Designing an antibody against an Opitutae transcriptional repressor

The target is a transcriptional repressor from Opitutae, possibly just one domain of it. The binder is an antibody Fv, made of heavy chain (HC) and light chain (LC) variable domains.

Target sequence: MIAATHSNHPIATVAAATPRTSPLQEARACIRQAKMRITKPRIAIIESLLQHKGPISIERIHHDVGAAVCDLVTVYRCLAAFETLNIVRRSYSHNGTCLYELSLGRDRHYHIVCKACGETERLDYSPVEGVERMLQDRGYTQISHVIEFFGVCAACQKTSSRAHGIKTGKSKRLIVATPSH

Starting antibody: VH: EVQLVESGPALVKPTQTLTLTCSFSGFSLDTSGGGVSWIRQPPGKALEWLALIDYWDEEDYITYSSSLKTRLTISKDTSKSQVVLTMTNMDPVDTATYYCARVPPTEYDDELYFDLWGRGTLVTVSS VL: QPVLTQPPSASGTPGQRVTISCSGSSSNIGASDVSWYQQVPGTAPKLLIYGNNQRPSGVPDRFSGSKSATSASLAISGLQSEDEADYYCAAYDMDLNEDSVFGGGTKLTVL

A model of the two together, with the target as the first chain:
């Protein structure tokens, strides 16, 4: 009873203990449906995206994954494939930094980013619904888009107005939101 | 004891369909991450991977060589402990020894390797 | 031609150490574990190394493997006449539709 301890080790099959309904399980199914292999870098990238509530940069993903798992080029390649498969979605920060988040083919969420403080707010509104329906009526499928909003939030407007003296006498100091990283 | 044995015709005419059977014993294809692969070797040339069928999360997953995928079909029959490879439109350049090999269960697919090989079966494609 | 590049031949004398290289790219060796196979002429391949550097039961410890970036190496120390064979590296390639790929093989001659 000694010969097979290395070749059929149960630890490798314990990976199947991942819950089937979890976001990770769902991502694995999407990868397999696309005829792609379930590899250490691909899973580590998904896990990194799951740790964060909003979109993150490629550099943050690579930091979470670790250089021992793969190099930065491999992260780029994985994200490109995942984007084509609608596993992830790309967006941009105010300064043009490319950001990624899990989508798994689900409803799009749009954000507005404050140019001054960097705080991000989710929008419960689809700005492209009519355009997408029109394109579908014209026979297009697999429609995608990239949209990000940028502006100056109310808190930052009040700070700017106080600095210019526009609303003197009634202004109170506002709590400025901490910039996100 | 784990064994794999390839069987099929030794001679096939051009344009015919080749059917090869891998009969295995001593392991099961219902173990997560485990599978069978087909690899061929033309005389005096390098090994060339053809196909894989493995069992994961209670489903079979199949991958084919990108250059040959339109000609290949792999399937399994667990009740007979067999894996079958079908290759259409055979040509003299397909003359090779065809091997089946075991892929043991691994946590990730980038860890996969071929730990046990059949002895191979030579298939000659000639008129 | 083969996605993974190996020297077509290598040689050594009994007792010496020989290394066989396997050159690839970030899409294969850089993204995948490497395995090595020995094929004595007229026989099926036999697994020598998996997981870059792991030996299966029954393979002598004079066989060892290593991987660095996009290259892999098989080392055979204490070379013996029965080591005369063809040697193949293997990996998966994420850019070739997820194929498993083999090197072109290295014919080792024991002088």
């Amino acid at each position: 009873m000694i010969a097979a301890t290395h070749s059929n080790h149960p630890i490798a099959t314990v990976a199947a203990a991942t819950p089937r309904t979890s976001p990770l399980q769902e991502a694995r199914a999407c990868i397999r449906q696309a005829k792609m292999r379930i590899t250490k870098p691909r899973i580590a990238i998904i896990e990194s995206l799951l740790q964060h509530k909003g979109p993150i940069s490629i550099e943050r993903i690579h930091h979470d994954v670790g250089a021992a798992v793969c190099d930065l080029v491999t992260v780029y390649r994985c994200l490109a494939a995942f984007e084509t498969l609608n596993i992830v979605r790309r967006s941009y920060s105010h300064n043009g930094t490319c950001l990624y988040e899990l989508s798994l083919g689900r409803d799009r969420h749009y954000h507005i980013v404050c140019k001054a403080c960097g705080e991000t707010e989710r929008l419960d509104y689809s700005p492209v619904e009519g355009v997408e329906r029109m394109l579908q009526d014209r026979g297009y499928t697999q429609i995608s888009h990239v949209i990000e909003f940028f502006g100056v939030c109310a808190a930052c407007q009040k700070t700017s107005s106080r600095a210019h003296g526009i609303k003197t006498g009634k202004s109170k100091r506002l709590i400025v939101a901490t910039p996100s990283h | 004891e784990v064994q794999l044995v390839e069987s099929g015709p030794a001679l096939v005419k051009p344009t015919q369909t080749l059917t090869l059977t891998c009969s295995f014993s001593g392991f099961s294809l219902d173990t997560s991450g485990g599978g069978v692969s087909w690899i061929r070797q033309p005389p005096g040339k390098a090994l060339e991977w053809l196909a894989l069928i493995d069992y994961w999360d209670e489903e079979d997953y199949i991958t084919y060589s990108s250059s040959l995928k339109t000609r290949l079909t792999i399937s399994k029959d667990t009740s007979k402990s067999q894996v079958v490879l079908t290759m259409t439109n055979m040509d003299p350049v397909d003359t090779a020894t065809y091997y089946c090999a075991r892929v043991p269960p691994t946590e990730y697919d980038d860890e996969l390797y071929f730990d046990l090989w059949g002895r191979g079966t030579l298939v000659t494609v000639s008129s | 031609q083969p996605v993974l590049t190996q020297p077509p031949s290598a040689s050594g004398t009994p007792g010496q150490r020989v290394t066989i290289s396997c050159s690839g790219s970030s899409s294969n060796i850089g993204a995948s574990d490497v395995s090595w196979y020995q094929q004595v002429p007229g026989t099926a391949p036999k697994l020598l190394i998996y997981g870059n550097n792991q030996r299966p039961s029954g393979v002598p410890d004079r066989f060892s493997g290593s991987k660095s970036a996009t290259s892999a190496s098989l080392a055979i120390s204490g070379l013996q006449s029965e080591d005369e064979a063809d040697y193949y590296c293997a990996a998966y390639d994420m850019d070739l539709n997820e194929d498993s790929v083999f090197g072109g093989g290295t014919k080792l001659t024991v002088l």

The site spans helices and loops, and is rich in positive charge from Arg32, Arg37, Lys40, Arg42 and Arg77. Antibody residues are marked HC or LC and numbered sequentially along each chain; unmarked residues are the target's. Every structure and binding outcome here is computed, not measured. Each mutant is built on and compared with the reference, the best design so far.

What comes of leucine in place of HC Asp57, aspartate in place of HC Tyr61 and tyrosine in place of LC Ser26?

Result: Predicted affinity is about unchanged, so the starting design remains the reference. HC Asp61 trades packing on Arg32 for a salt bridge. LC Tyr26 keeps the hydrogen bond to Arg77 and packs against it and Val73. HC 57 makes no steady contact either way. The added contacts bring no net gain.

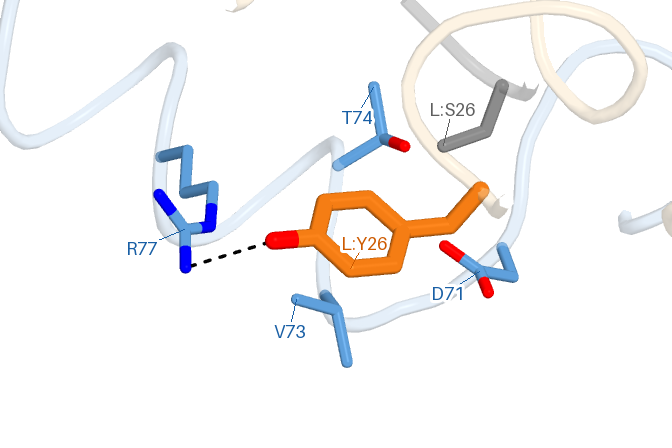
Tyrosine in place of LC Ser26 near Val73 and Arg77, with the old side chain gray, the new one orange and target residues blue. Only one of the repeated predictions is pictured each time, with dashes for its possible hydrogen bonds; only those that persist from model to model count as bonds in the text.

How does the antibody fare with proline in place of HC Ser32, methionine for HC Gly34, glutamine for HC Asp54 and isoleucine for HC Trp56?

Result: Predicted affinity rises, and this mutant becomes the reference. HC Gln54 hydrogen-bonds to Arg37, where the aspartate only grazed Arg32. HC Ile56 packs on Arg32 as the tryptophan did, while HC 32 and 34 have no steady contact. The antibody also repositions, so no single substitution can take the credit.

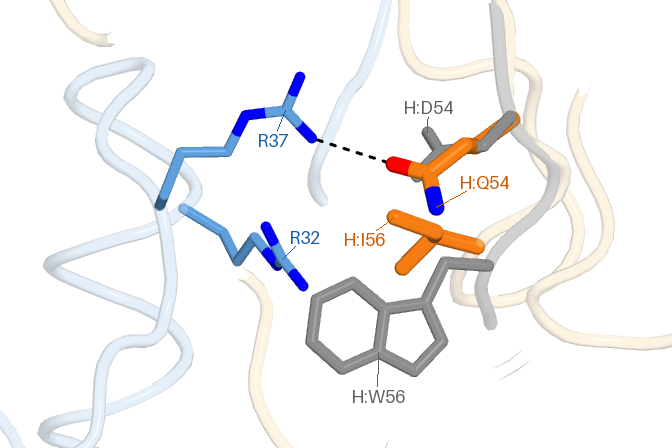
Isoleucine for HC Trp56 and glutamine for HC Asp54 beside Arg32 and Arg37, with the old antibody overlaid on the new pose.

What does tyrosine in place of LC Gly30 do?

Result: It raises predicted affinity and is carried forward. The glycine only brushed Val69 and Cys70, whereas the tyrosine packs on Cys70 and Asp71 and hydrogen-bonds to the Ala67 backbone. A large ring with a polar tip probably suits this loop by supplying both packing and a bonding partner.

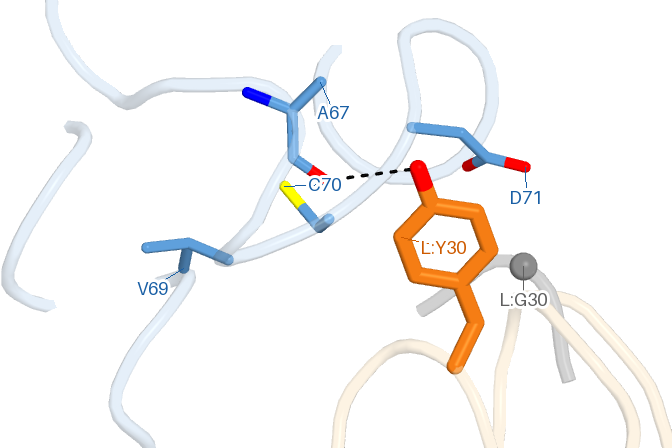
Tyrosine in place of LC Gly30, with Ala67, Val69, Cys70 and Asp71.

What about histidine in place of HC Pro32, isoleucine for HC Tyr61, asparagine for LC Ser26 and tyrosine for LC Ala31?

Result: Predicted affinity falls, and the reference stands. HC Ile61 still packs on Arg32 but lacks the tyrosine's contacts with Arg37 and the Lys35 backbone. LC Asn26 keeps a hydrogen bond to Asp71 but loses the one to Thr74, and HC Gln54 releases Arg37. LC Tyr31 gains packing on Pro41, apparently too little to compensate; HC His32 makes no steady contact.

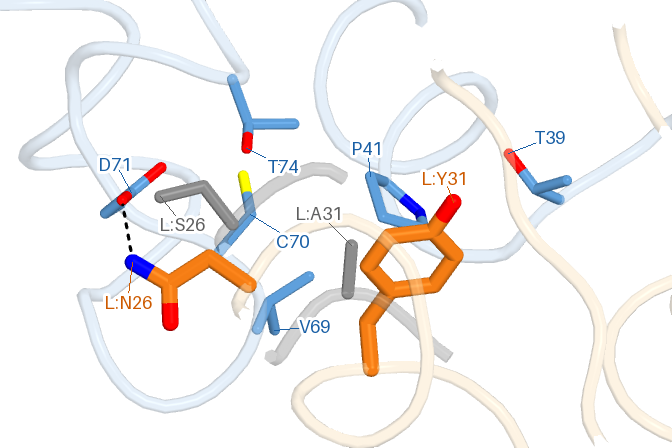
Tyrosine for LC Ala31 and asparagine for LC Ser26, with Pro41, Asp71 and Thr74.

What follows from asparagine in place of HC Asp109, phenylalanine for HC Leu112 and tyrosine for LC Asp33?

Result: Predicted affinity falls sharply, and the mutant cannot be placed reliably on the target. In the reference, HC Asp109 forms a salt bridge with Arg32 and LC Asp33 forms one with Lys40; HC Leu112 has no steady contact. Removing two negative charges facing a positive surface is a plausible cause.

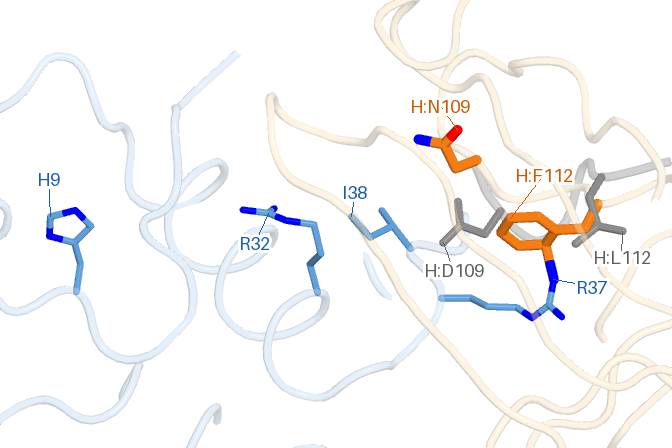
Asparagine for HC Asp109 and phenylalanine for HC Leu112, with Arg32, Arg37 and Ile38.

What happens with aspartate in place of HC Tyr61, phenylalanine for HC Tyr108, serine for LC Tyr30 and glutamine for LC Tyr92?

Result: The mutant is set aside because predicted affinity falls. HC Phe108 preserves the packing on Ile38, Thr39, Lys40 and Ile43, but the other three rings are gone. HC Asp61 offers a salt bridge to Arg37, LC Ser30 hydrogen-bonds to Asp71 and Thr74, and LC Gln92 hardly reaches Arg37. These polar contacts seem not to replace the lost packing.

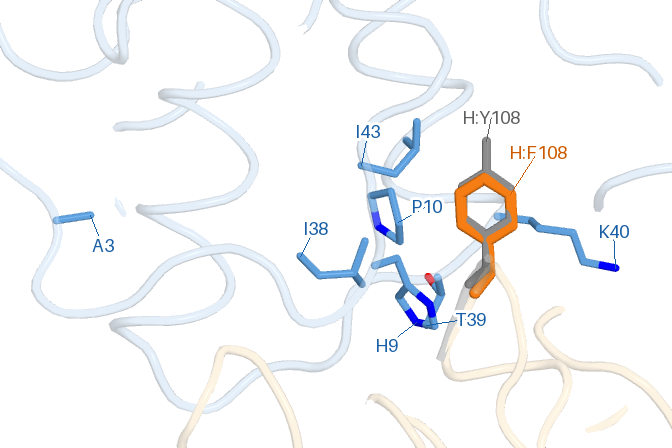
Phenylalanine in place of HC Tyr108, with Ile38, Thr39, Lys40 and Ile43.

And arginine in place of HC Leu52, leucine for HC Tyr61 and isoleucine for LC Asp95?

Result: Predicted affinity rises, making this the reference. LC Ile95 packs on Arg77 instead of forming a salt bridge, and HC Leu61 retains only the Arg32 contact. HC Arg52 sits near Arg32 and Arg37, where like charges should repel. As the pose shifts, LC Met94 gains packing on Pro41 and Cys78, and HC Thr63 swaps its hydrogen bond to Arg37 for packing. Better nonpolar fit may outweigh the charge penalty, though the substitutions are not tested separately.

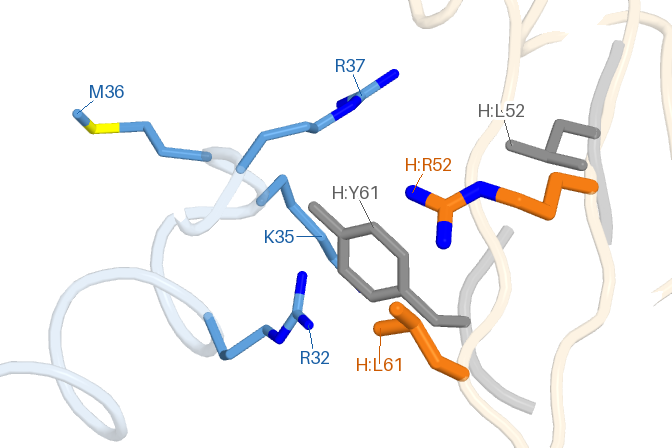
Leucine for HC Tyr61 and arginine for HC Leu52, with Arg32, Lys35 and Arg37.

What is the effect of glycine in place of LC Tyr30, asparagine for LC Ser32 and aspartate for LC Ile95?

Result: Predicted affinity falls steeply, so the reference is kept. LC Gly30 gives up the ring's hold on Ala67, Cys70 and Asp71, and LC Asn32 only skims Thr39 and Pro41. LC Asp95 regains its salt bridge with Arg77. Losing the tyrosine, which helped on its own, likely explains part of the drop.

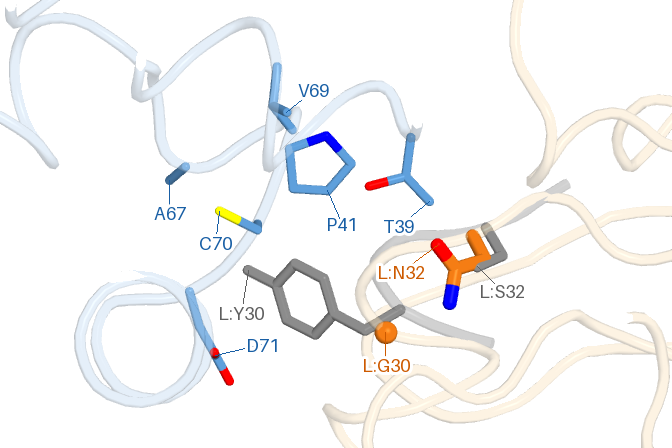
Glycine for LC Tyr30 and asparagine for LC Ser32, with Pro41, Ala67, Cys70 and Asp71.

How does methionine in place of HC Asp109 compare?

Result: This one substitution causes a large fall in predicted affinity. Methionine keeps the packing on Arg37 and the backbone-to-backbone bond with Ile38. It loses the Arg32 salt bridge, the packing on Ile38 and a further hydrogen bond to that backbone. The position appears to need a carboxylate, which the earlier asparagine also lacks.

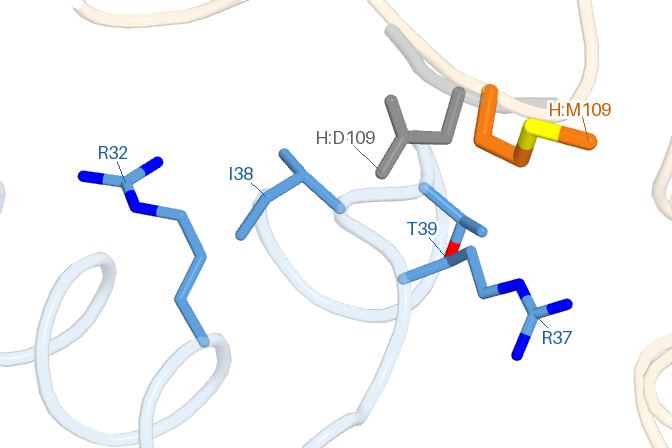
Methionine in place of HC Asp109, with Arg32, Arg37 and Ile38.

What does tryptophan in place of LC Asn97 bring?

Result: Predicted affinity again falls a long way. The asparagine hydrogen-bonds to the Lys35 backbone and to Arg37, through both side chain and backbone. Tryptophan exchanges all this for packing on Met36, and in the shifted pose LC Tyr92 loses its bond to Arg42.

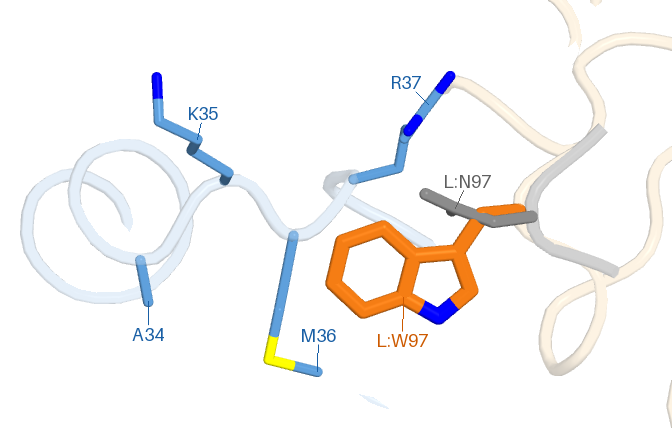
Tryptophan for LC Asn97 near Lys35, Met36 and Arg37, with the old antibody overlaid on the new pose.

What about phenylalanine in place of LC Asn97?

Result: Here too the fall in predicted affinity is large. Phenylalanine makes no steady contact, and a new salt bridge from HC Asp57 to Arg32 does not rescue it. Both rings lose the same hydrogen bonds, suggesting that this spot needs a compact polar side chain.

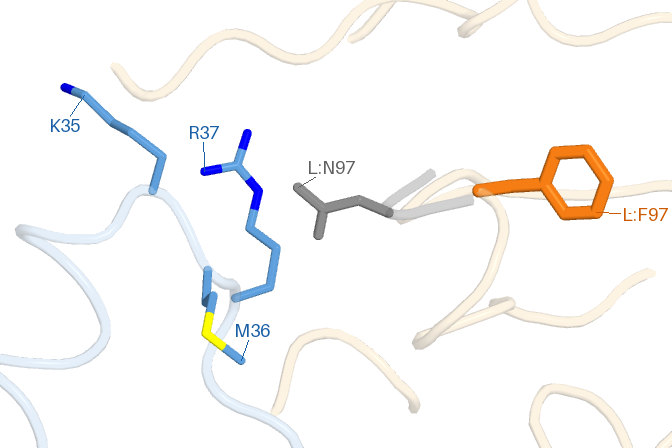
Phenylalanine in place of LC Asn97, with Lys35, Met36 and Arg37.

Where do histidine in place of LC Tyr30, tyrosine for LC Ala31 and glutamate for LC Met94 lead?

Result: Predicted affinity falls, leaving the reference unchanged. LC His30 makes no steady contact, although LC Tyr31 now packs along Ala68 to Asp71. LC Glu94 only grazes Arg42 and Arg77, whereas methionine packed on Pro41, Arg42, Thr74 and Cys78. That patch may prefer a nonpolar side chain despite the nearby charges.

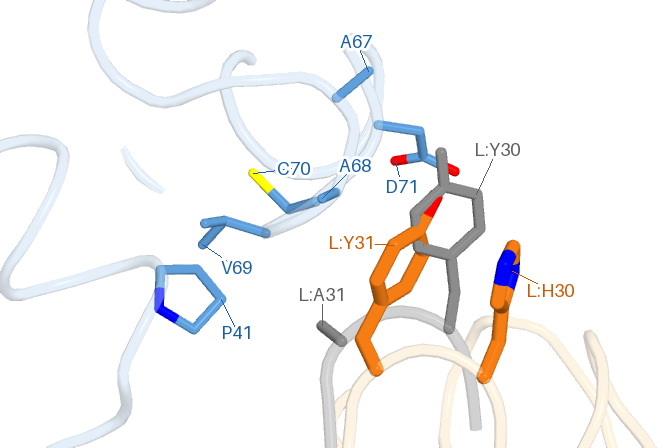
Tyrosine for LC Ala31 and histidine for LC Tyr30, with the target's Ala67 to Asp71.

What comes of tyrosine in place of HC Leu61, lysine for HC Asp110 and leucine for LC Ile95?

Result: Predicted affinity falls heavily, and no trustworthy pose emerges. In the reference, HC Leu61 and LC Ile95 pack on Arg32 and Arg77, while HC Asp110 lies against Thr39 and Lys40 and bonds to the Lys40 backbone. Reversing a charge beside Lys40 is the likeliest culprit, but it is not isolated.

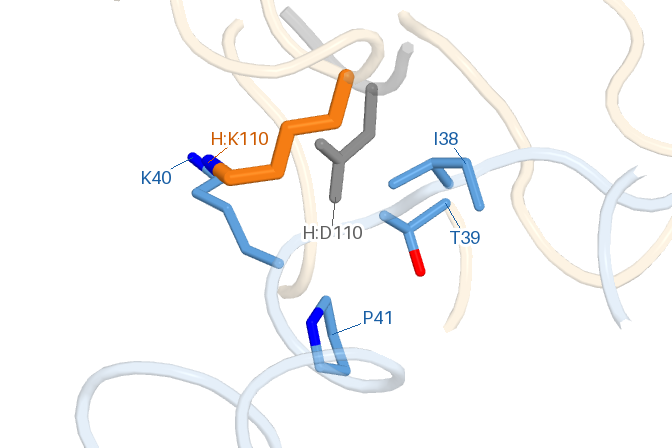
Lysine for HC Asp110 near Thr39 and Lys40, with the mutant overlaid on the earlier pose.

What happens with phenylalanine in place of HC Glu111, methionine for LC Asn97 and glutamate for LC Asp99?

Result: There is a large fall in predicted affinity. LC Met97 and LC Glu99 make no steady contact, forfeiting the asparagine's hydrogen bonds and the aspartate's salt bridge with Arg37. HC Phe111 packs on Lys40, which the glutamate only brushed, but HC Asp110 stops doing so. Losing the polar hold on Arg37 probably matters most.

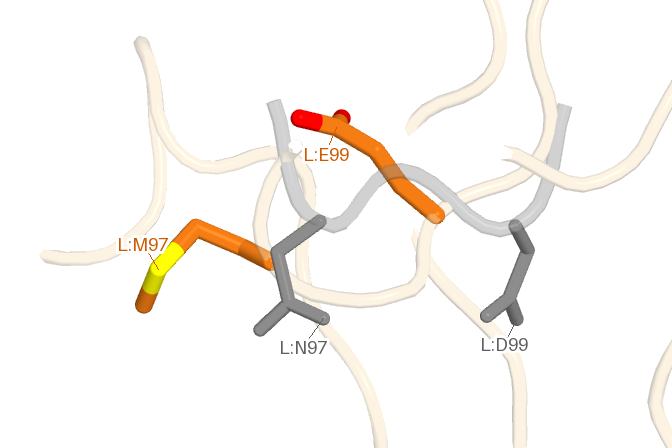
Methionine for LC Asn97 and glutamate for LC Asp99, with the old antibody overlaid on the new pose and no target residue close enough to draw.

The best design carries HC Pro32, Met34, Arg52, Gln54, Ile56 and Leu61, with LC Tyr30 and Ile95. Its predicted affinity is far above the start's, and its interface is modelled with confidence.

Final antibody: VH: EVQLVESGPALVKPTQTLTLTCSFSGFSLDTPGMGVSWIRQPPGKALEWLARIQYIDEEDLITYSSSLKTRLTISKDTSKSQVVLTMTNMDPVDTATYYCARVPPTEYDDELYFDLWGRGTLVTVSS VL: QPVLTQPPSASGTPGQRVTISCSGSSSNIYASDVSWYQQVPGTAPKLLIYGNNQRPSGVPDRFSGSKSATSASLAISGLQSEDEADYYCAAYDMILNEDSVFGGGTKLTVL

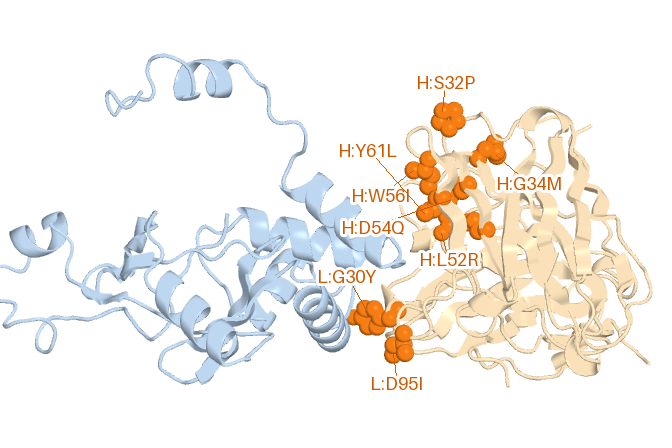
The final complex, with the target pale blue, the antibody pale orange and side chains differing from the start as orange spheres.

The predictions favor a polar grip on the target from Arg32 to Lys40, flanked by packing. Single substitutions support aspartate at HC 109 for Arg32 and the Ile38 backbone, asparagine at LC 97 for Lys35 and Arg37, and tyrosine at LC 30 for the loop around Cys70. Less directly, they favor aspartates at HC 110, LC 33 and LC 99, aromatic rings at HC 108 and LC 92, and nonpolar side chains at LC 94 and LC 95. They argue against removing those negative charges, putting large hydrophobic residues at LC 97, or assuming that a salt bridge to a target arginine always beats packing.